Q: The target is a macro domain-containing protein.

Target sequence: MKIEYVKGDATAPTGDGQKIIVHVCNDLGKWGKGFVLAISRRWKTPEKAYRAAYAGASQALALGDVQFVAVDGSITVANMIGQHGIRRQNSKTAPPIRYPAIRQGLQTIADYALAHQASIHMPRIGCGLAGGKWEEIEALINETLLATGVSVVVYDY

Starting minibinder: SLDESLVIRVGPGIGVFIEKEKPKVDPKHQKSMLEWIYEKIKKRLEESKDLSEEEREELEEDLKIIEEFLKKIEEEEKKEAKQ

Here is the predicted structure of the unmutated complex.
Amino acid sequence: MKIEYVKGDATAPTGDGQKIIVHVCNDLGKWGKGFVLAISRRWKTPEKAYRAAYAGASQALALGDVQFVAVDGSITVANMIGQHGIRRQNSKTAPPIRYPAIRQGLQTIADYALAHQASIHMPRIGCGLAGGKWEEIEALINETLLATGVSVVVYDY
Amino acid sequence: SLDESLVIRVGPGIGVFIEKEKPKVDPKHQKSMLEWIYEKIKKRLEESKDLSEEEREELEEDLKIIEEFLKKIEEEEKKEAKQ
Repeated sequence: MKIEYVKGDATAPTGDGQKIIVHVCNDLGKWGKGFVLAISRRWKTPEKAYRAAYAGASQALALGDVQFVAVDGSITVANMIGQHGIRRQNSKTAPPIRYPAIRQGLQTIADYALAHQASIHMPRIGCGLAGGKWEEIEALINETLLATGVSVVVYDY
Repeated sequence: SLDESLVIRVGPGIGVFIEKEKPKVDPKHQKSMLEWIYEKIKKRLEESKDLSEEEREELEEDLKIIEEFLKKIEEEEKKEAKQ
């Protein structure tokens, strides 16, 4: 089993059955740049659920947590907390990405997807503002999602 | 359709909370999600040896919230069946 790479919009996943859209969120409750805006143009509930956790509706989402938000009968958005903070202008600190948190979140998503016979759909997560390298993310996808037997589609817009 | 939904989270902070937003979500899809996390919370309660009393109480309350929502979904299914 291998990752399927396609040209398309990860917020409009293709294929039959249950589909999970996976993306990386920060641990600050900030939802303002990148793929999250494409999600919010389609459905408001993933952003609202994410912000609510940081507004005191529950314990704040921590690195490694995954929030599952159903947006219609066949699509669920997985808000995976995989970056610590956001990259500041002129920052000399380590990039925001946290690979161990992403490994934990992807395994959680794999377990959920297996139980629901769902396919995984994502952009090249973790590589933009989070500062990750796709080769590292691809390895994590192989070790979690593919190792569990869950199909994965990566969308290049 | 239900007036509320539950958002589920899994990981170090496993649990649920009430979302007041009213998306058009298939009740069967939400039911499946809730049944899945219900079992994971039960497992955490049965198998974890490091839970504080406070953490245990929070997870038990989450189970009650899930049970109440599942009941509401079943009631909606009964109303649809009578129509």

A: All structures and outcomes here are model predictions, with no experimental test behind them.

Q: The first round is E19Q. Glu19, on the binder's second strand, only grazes the target's Lys48 and Ala49. What happens?

A: The design ranks better and becomes the parent. Gln19 settles against target Ala49. A neutral amide probably lies more comfortably beside that small nonpolar side chain than a charged carboxylate does.

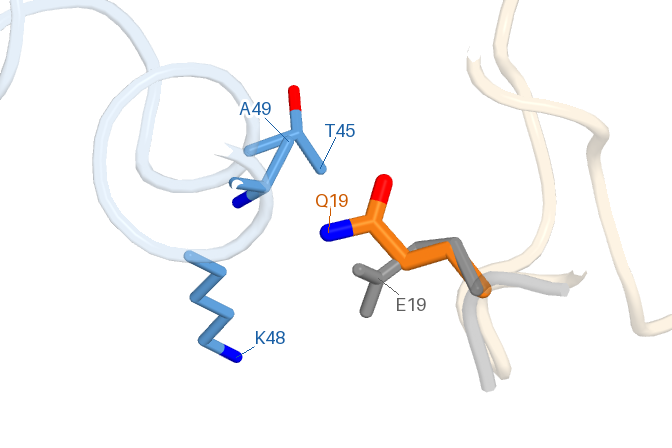
E19Q beside Thr45, Lys48 and Ala49, with the old side chain gray, the new one orange and target residues blue. The close-ups each come from a single predicted structure, whose polar contacts are dashed; the text counts only contacts that most of the models share.

Q: Ser32, in the binder's first helix, hydrogen bonds to target His116 through both backbone and side chain. What about S32Q?

A: The ranking is essentially unchanged, so the parent stays. Gln32 keeps the backbone bond and rests against His116, apparently an even trade for the serine's side-chain bond.

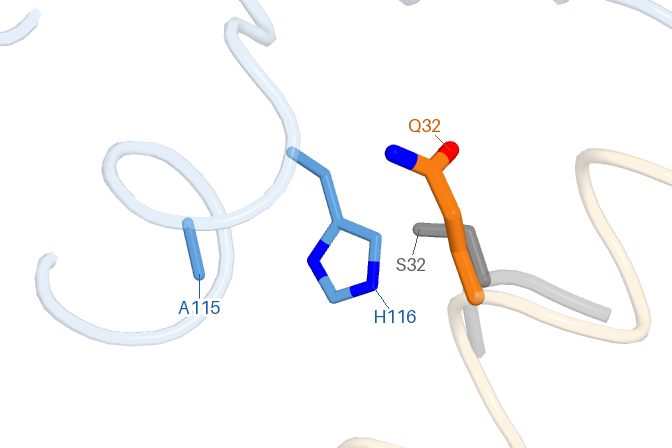
S32Q with target Ala115 and His116.

Q: A turn along that helix, Trp36 lies against the target's Asp111, Tyr112 and His116. How does W36S fare?

A: It ranks far worse and is dropped. The variant cannot be placed on the target with confidence, so its contacts are unknown. Serine presumably cannot replace the broad surface that the indole ring lays over this target helix.

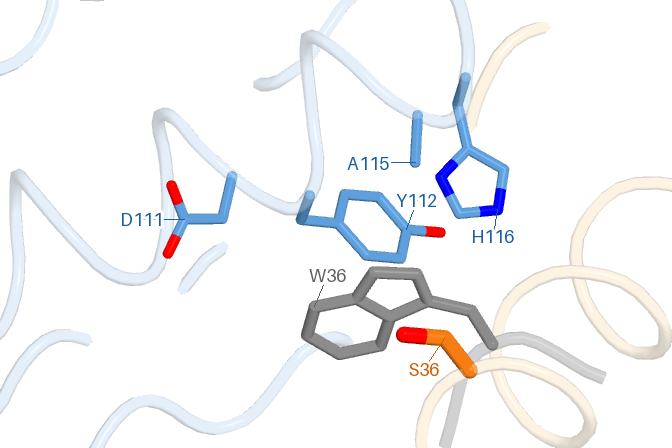
W36S laid onto the parent's pose, with target Asp111, Tyr112, Ala115 and His116.

Q: Binder Met33, in the same helix, touches the target's Phe68, Ala70 and Tyr112. What does M33Y do?

A: The modelled interface deteriorates, and methionine stays. Tyr33 meets Tyr112 and His116 but loses Phe68 and Ala70. A rigid ring seems unable to follow flexible methionine in between the target's strand and helix.

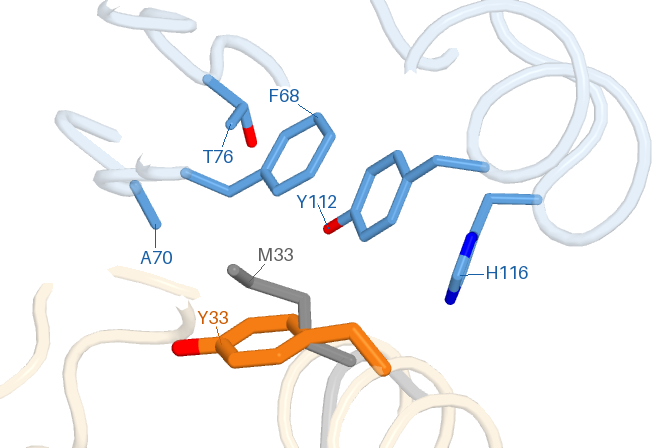
M33Y with target Phe68, Ala70, Thr76, Tyr112 and His116.

Q: Val10, on the binder's first strand, pairs its backbone with target Val66 and touches Phe68 and Thr108. And V10I?

A: This one underperforms in silico and is set aside. Ile10 retains the backbone pairing and Thr108 but loses Phe68, which suggests that even one extra carbon fits awkwardly here.

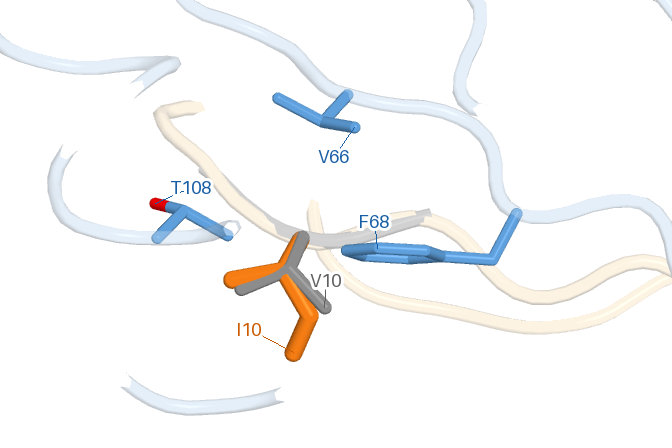
V10I with target Val66, Phe68 and Thr108.

Q: M33W also replaces the methionine that touches target Phe68, Ala70 and Tyr112. What is the result?

A: It is computed to be strongly unfavorable, so the parent stands. Trp33 contacts Ala70, Tyr112 and His116 and hydrogen bonds to the last two, while binder Trp36 gains target Ala115. As with tyrosine, though, Phe68 is lost. The new contacts apparently cannot make up for a poor fit toward the target strand.

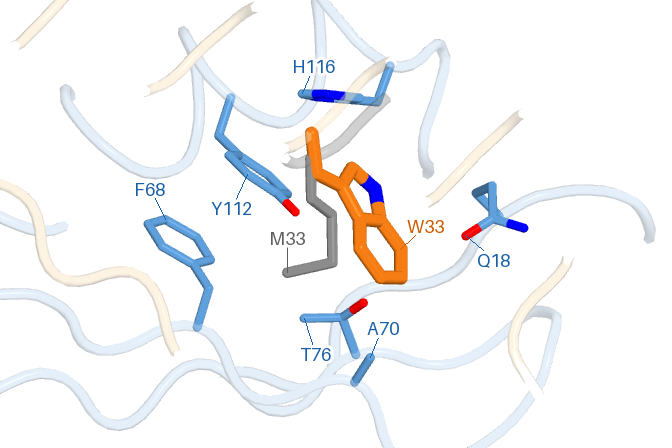
M33W with target Gln18, Phe68, Ala70, Thr76, Tyr112 and His116.

Q: Glu58, in the binder's second helix, just brushes target Gln59. What comes of E58V?

A: It ranks level with the parent and is not adopted. Val58 has no consistent contact with the target, so the position probably contributes little to the interface.

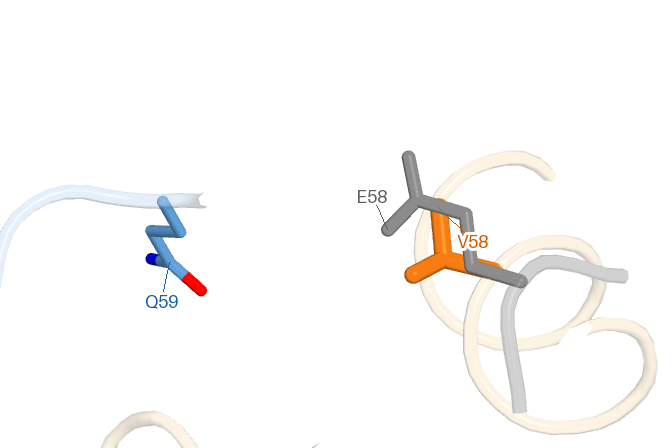
E58V with target Gln59.

Q: Phe17, on the binder's second strand, covers the target's Ala49, Ala52, Ala57 and Ser58. How does F17A compare?

A: It is expected to reduce affinity sharply and is discarded. The binder repositions: its Ala17 and Gly15 pair with the backbones of target Phe68 and Val66, while its Ile8 loses that pairing and its Val7 loses its contacts. The phenyl ring likely anchors the original arrangement by covering a patch of small side chains.

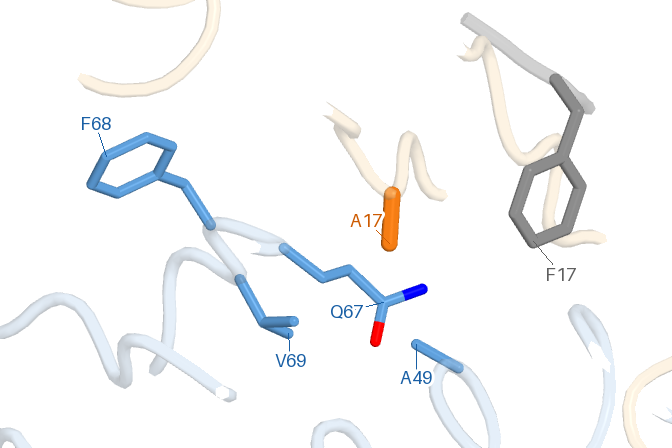
F17A, with the parent laid onto the new pose, near target Ala49, Gln67, Phe68 and Val69.

Q: Ile8, on the binder's first strand, meets target Phe68 through both backbone hydrogen bonding and side-chain packing. What about I8E?

A: It ranks far worse, and isoleucine is retained. Glu8 ends up away from the target as the binder moves, with its Gly13 and Gly15 now pairing with target Val66. A carboxylate is probably a poor partner for the nonpolar face of Phe68.

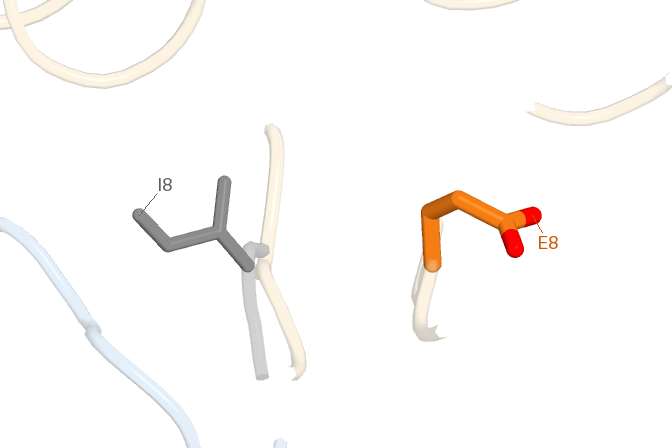
I8E, with the parent laid onto the new pose and no target residue near enough to show.

Q: S32H changes the serine that hydrogen bonds to target His116. Does it matter?

A: The computed effect is neutral, and the parent stays. His32 leans on His116 and bonds to the backbone of target Ala115, while binder Phe17 loses target Ala49. Together with S32Q, this suggests the serine hydroxyl is dispensable.

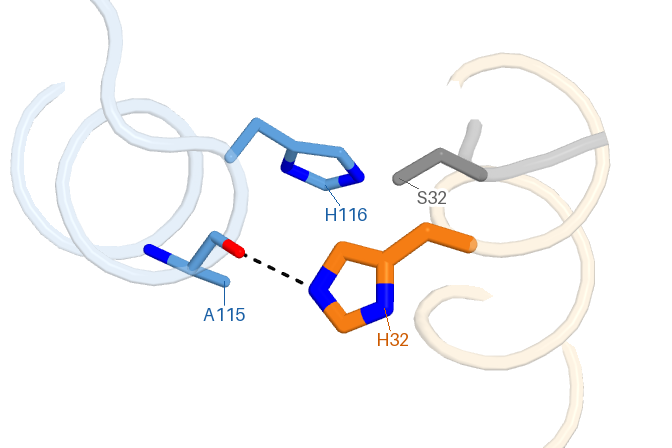
S32H with target Ala115 and His116.

Q: I8W puts an aromatic ring where the binder's isoleucine meets target Phe68. How does it rank?

A: It underperforms badly in silico and is rejected. Trp8 makes no lasting target contact, and the binder slips much as it does with I8E. Hydrophobicity alone seems insufficient: the site probably needs a compact, branched side chain that favors a strand.

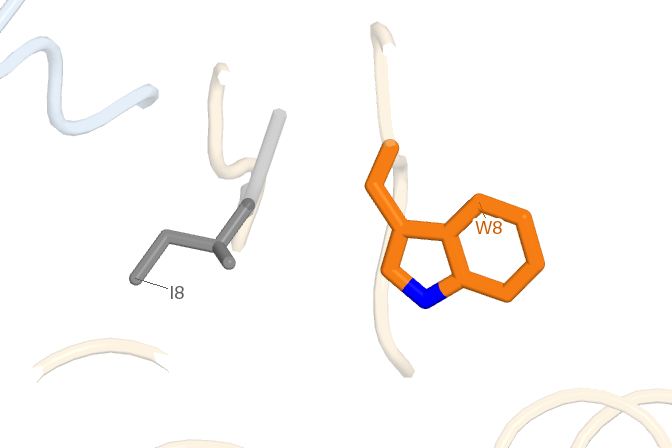
I8W, with the parent laid onto the new pose and no target residue within drawing range.

Q: And F17M, replacing the binder ring that covers target Ala49, Ala52, Ala57 and Ser58?

A: The design ranks worse, though less so than F17A, and phenylalanine stays. The binder again moves, with Met17 touching target Thr45, Ala49 and Val69 and taking over the backbone pairing with Phe68 from binder Ile8. Methionine may supply some nonpolar bulk while lacking the flat shape that holds the original arrangement.

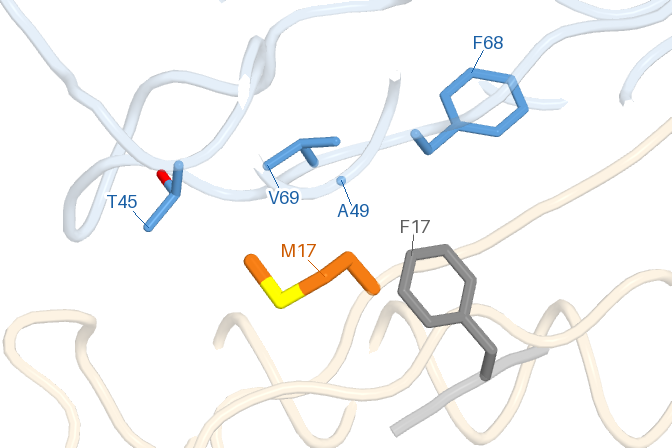
F17M, with the parent laid onto the new pose, near target Thr45, Ala49, Phe68 and Val69.

Q: Next is V7L+E21Q. Val7, on the binder's first strand, touches target Ala49 and Gln67. Loop residue Glu21 touches target Thr45 and forms a salt bridge with Lys48. What happens?

A: The modelled interface deteriorates greatly, and neither substitution is kept. Leu7 holds only Ala49, Gln21 merely skims Thr45 and Lys48, and binder Phe17 loses Ala49 and Ala52. The missing charge pair could be responsible, as could leucine crowding Phe17; this round cannot separate them.

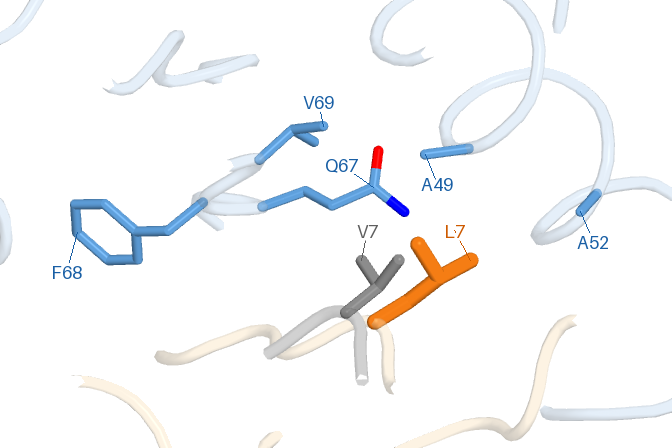
V7L with target Ala49, Ala52, Gln67, Phe68 and Val69.

Q: Lys22, in the same binder loop, has no regular contact with the target. What does K22S do?

A: It outperforms the parent in silico and takes its place. Ser22 itself only brushes target Thr45, but binder Pro23 now rests on Thr45, and binder His29 gains contacts with target Asp72 and Gly73. The benefit looks indirect, perhaps because a small neutral residue lets the loop settle differently.

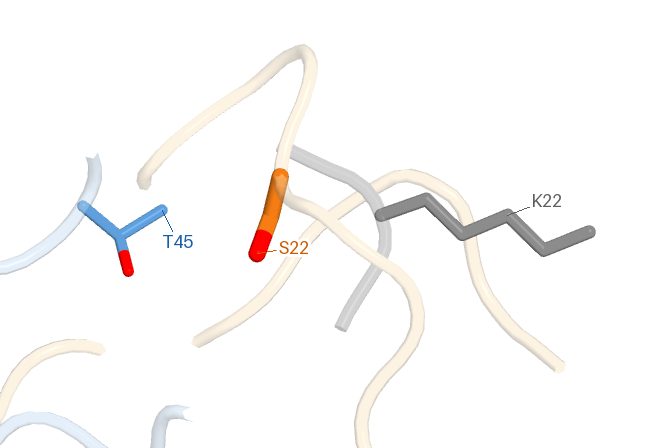
K22S with target Thr45.

Q: In K24N+S32G, the binder's loop residue Lys24 has no stable target contact, and Ser32 hydrogen bonds to target His116. How does the pair fare?

A: It is expected to enhance affinity, and both substitutions enter the parent. Asn24 lightly touches the target's Val71, Asp72 and Gly73, and Gly32 keeps the backbone bond to His116. Binder Asp26 gains target Gly73, His29 gains Ile75 and Phe17 gains Ser58, though Pro23 leaves Thr45. The binder may sit closer to this target loop, but neither substitution can be credited alone.

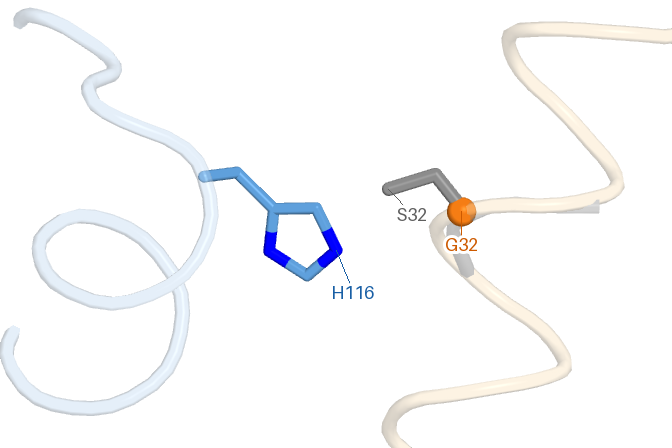
S32G with target His116.

Q: What about I8V+P12F? Binder Ile8 pairs with and touches target Phe68, and Pro12, in the loop after the first strand, nestles against target Gly64, Asp65 and Gln104.

A: The pair is computed to be unfavorable and is dropped. Val8 preserves the interactions with Phe68, whereas Phe12 trades proline's packing for a backbone bond to Asp65. Binder Gln19 and Lys20 also lose target Lys48. Removing the compact, rigid proline is a plausible cause, but valine may share the blame.

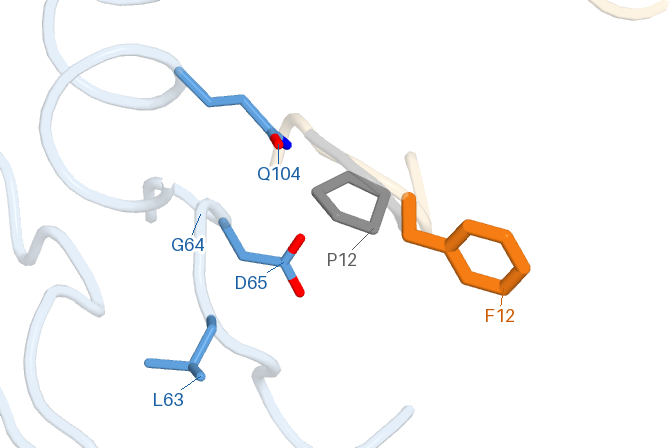
P12F with target Leu63, Gly64, Asp65 and Gln104.

Q: Arg9, on the binder's first strand, forms a salt bridge with target Asp65, bonds to the backbones of Gln59 and Ala60, and touches Leu61. How does R9L do?

A: It ranks worse, so arginine remains. Leu9 lies against Gln59, Leu61 and Asp65, but offers no charge or side-chain hydrogen bonds. Binder Gln19 and Lys20 lose contacts around target Lys48 too. This site likely wants a positive hydrogen-bond donor for its carboxylate and backbone carbonyls.

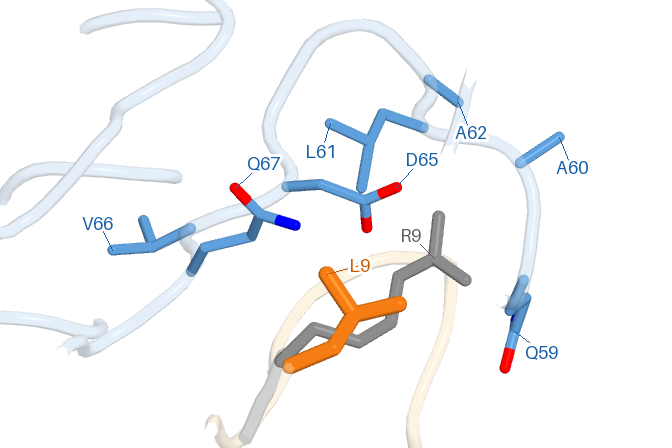
R9L with target Gln59, Ala60, Leu61, Ala62, Asp65, Val66 and Gln67.

Q: M33G removes the binder side chain that touches target Phe68, Ala70 and Tyr112. What follows?

A: Predicted affinity falls steeply, and the substitution is not kept. Gly33 makes only a backbone bond to target His116, and binder Pro12 and Phe17 lose some contacts. Glycine probably leaves a gap and may loosen the helix. Like both aromatic replacements, it fails to reach Phe68.

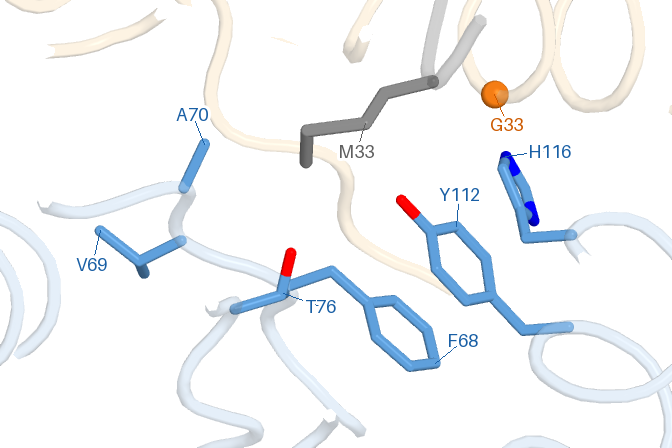
M33G with target Phe68, Val69, Ala70, Thr76, Tyr112 and His116.

Q: Which design is best overall?

A: The one carrying E19Q+K22S+K24N+S32G ranks far better than the start, with a confidently predicted interface.

Final sequence: SLDESLVIRVGPGIGVFIQKESPNVDPKHQKGMLEWIYEKIKKRLEESKDLSEEEREELEEDLKIIEEFLKKIEEEEKKEAKQ

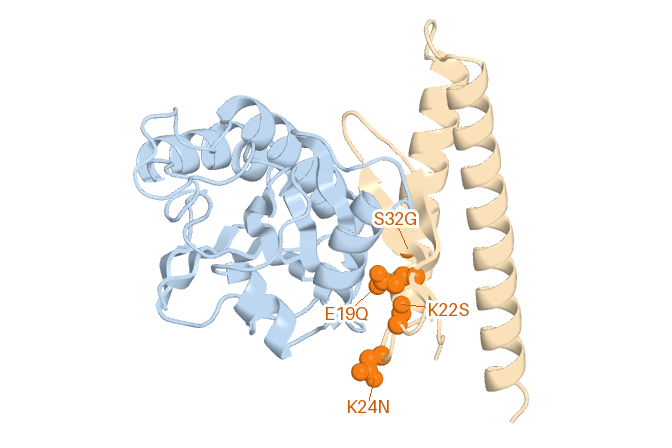
The final complex, with the target pale blue, the binder pale orange and side chains that differ from the start as orange spheres.

Q: What does this target want from a binder?

A: The predictions favor a binder strand paired with the target's Val66 and Phe68, carrying compact, branched side chains like Ile8 and Val10, with Arg9 engaging target Asp65 and nearby backbone. They favor binder Phe17 over the target's alanine patch, with neutral Gln19 alongside. On the binder's helix, flexible Met33 reaches target Phe68 and Tyr112, and broad Trp36 covers Tyr112 and His116. Binder His29 bonds around the target's Asp72 loop, though it is never varied. Binder Val7, Pro12 and Glu21 seem worth keeping, on evidence from paired substitutions only.

The predictions disfavor charge or great bulk at binder position 8, a nonpolar residue at 9, extra size at 10, rings or glycine at 33, and shrinking 17 or 36. Positions 32 and 58 appear tolerant, and the modelled gains come from the rim of the interface, where designs with neutral residues in place of Glu19, Lys22 and Lys24 rank better.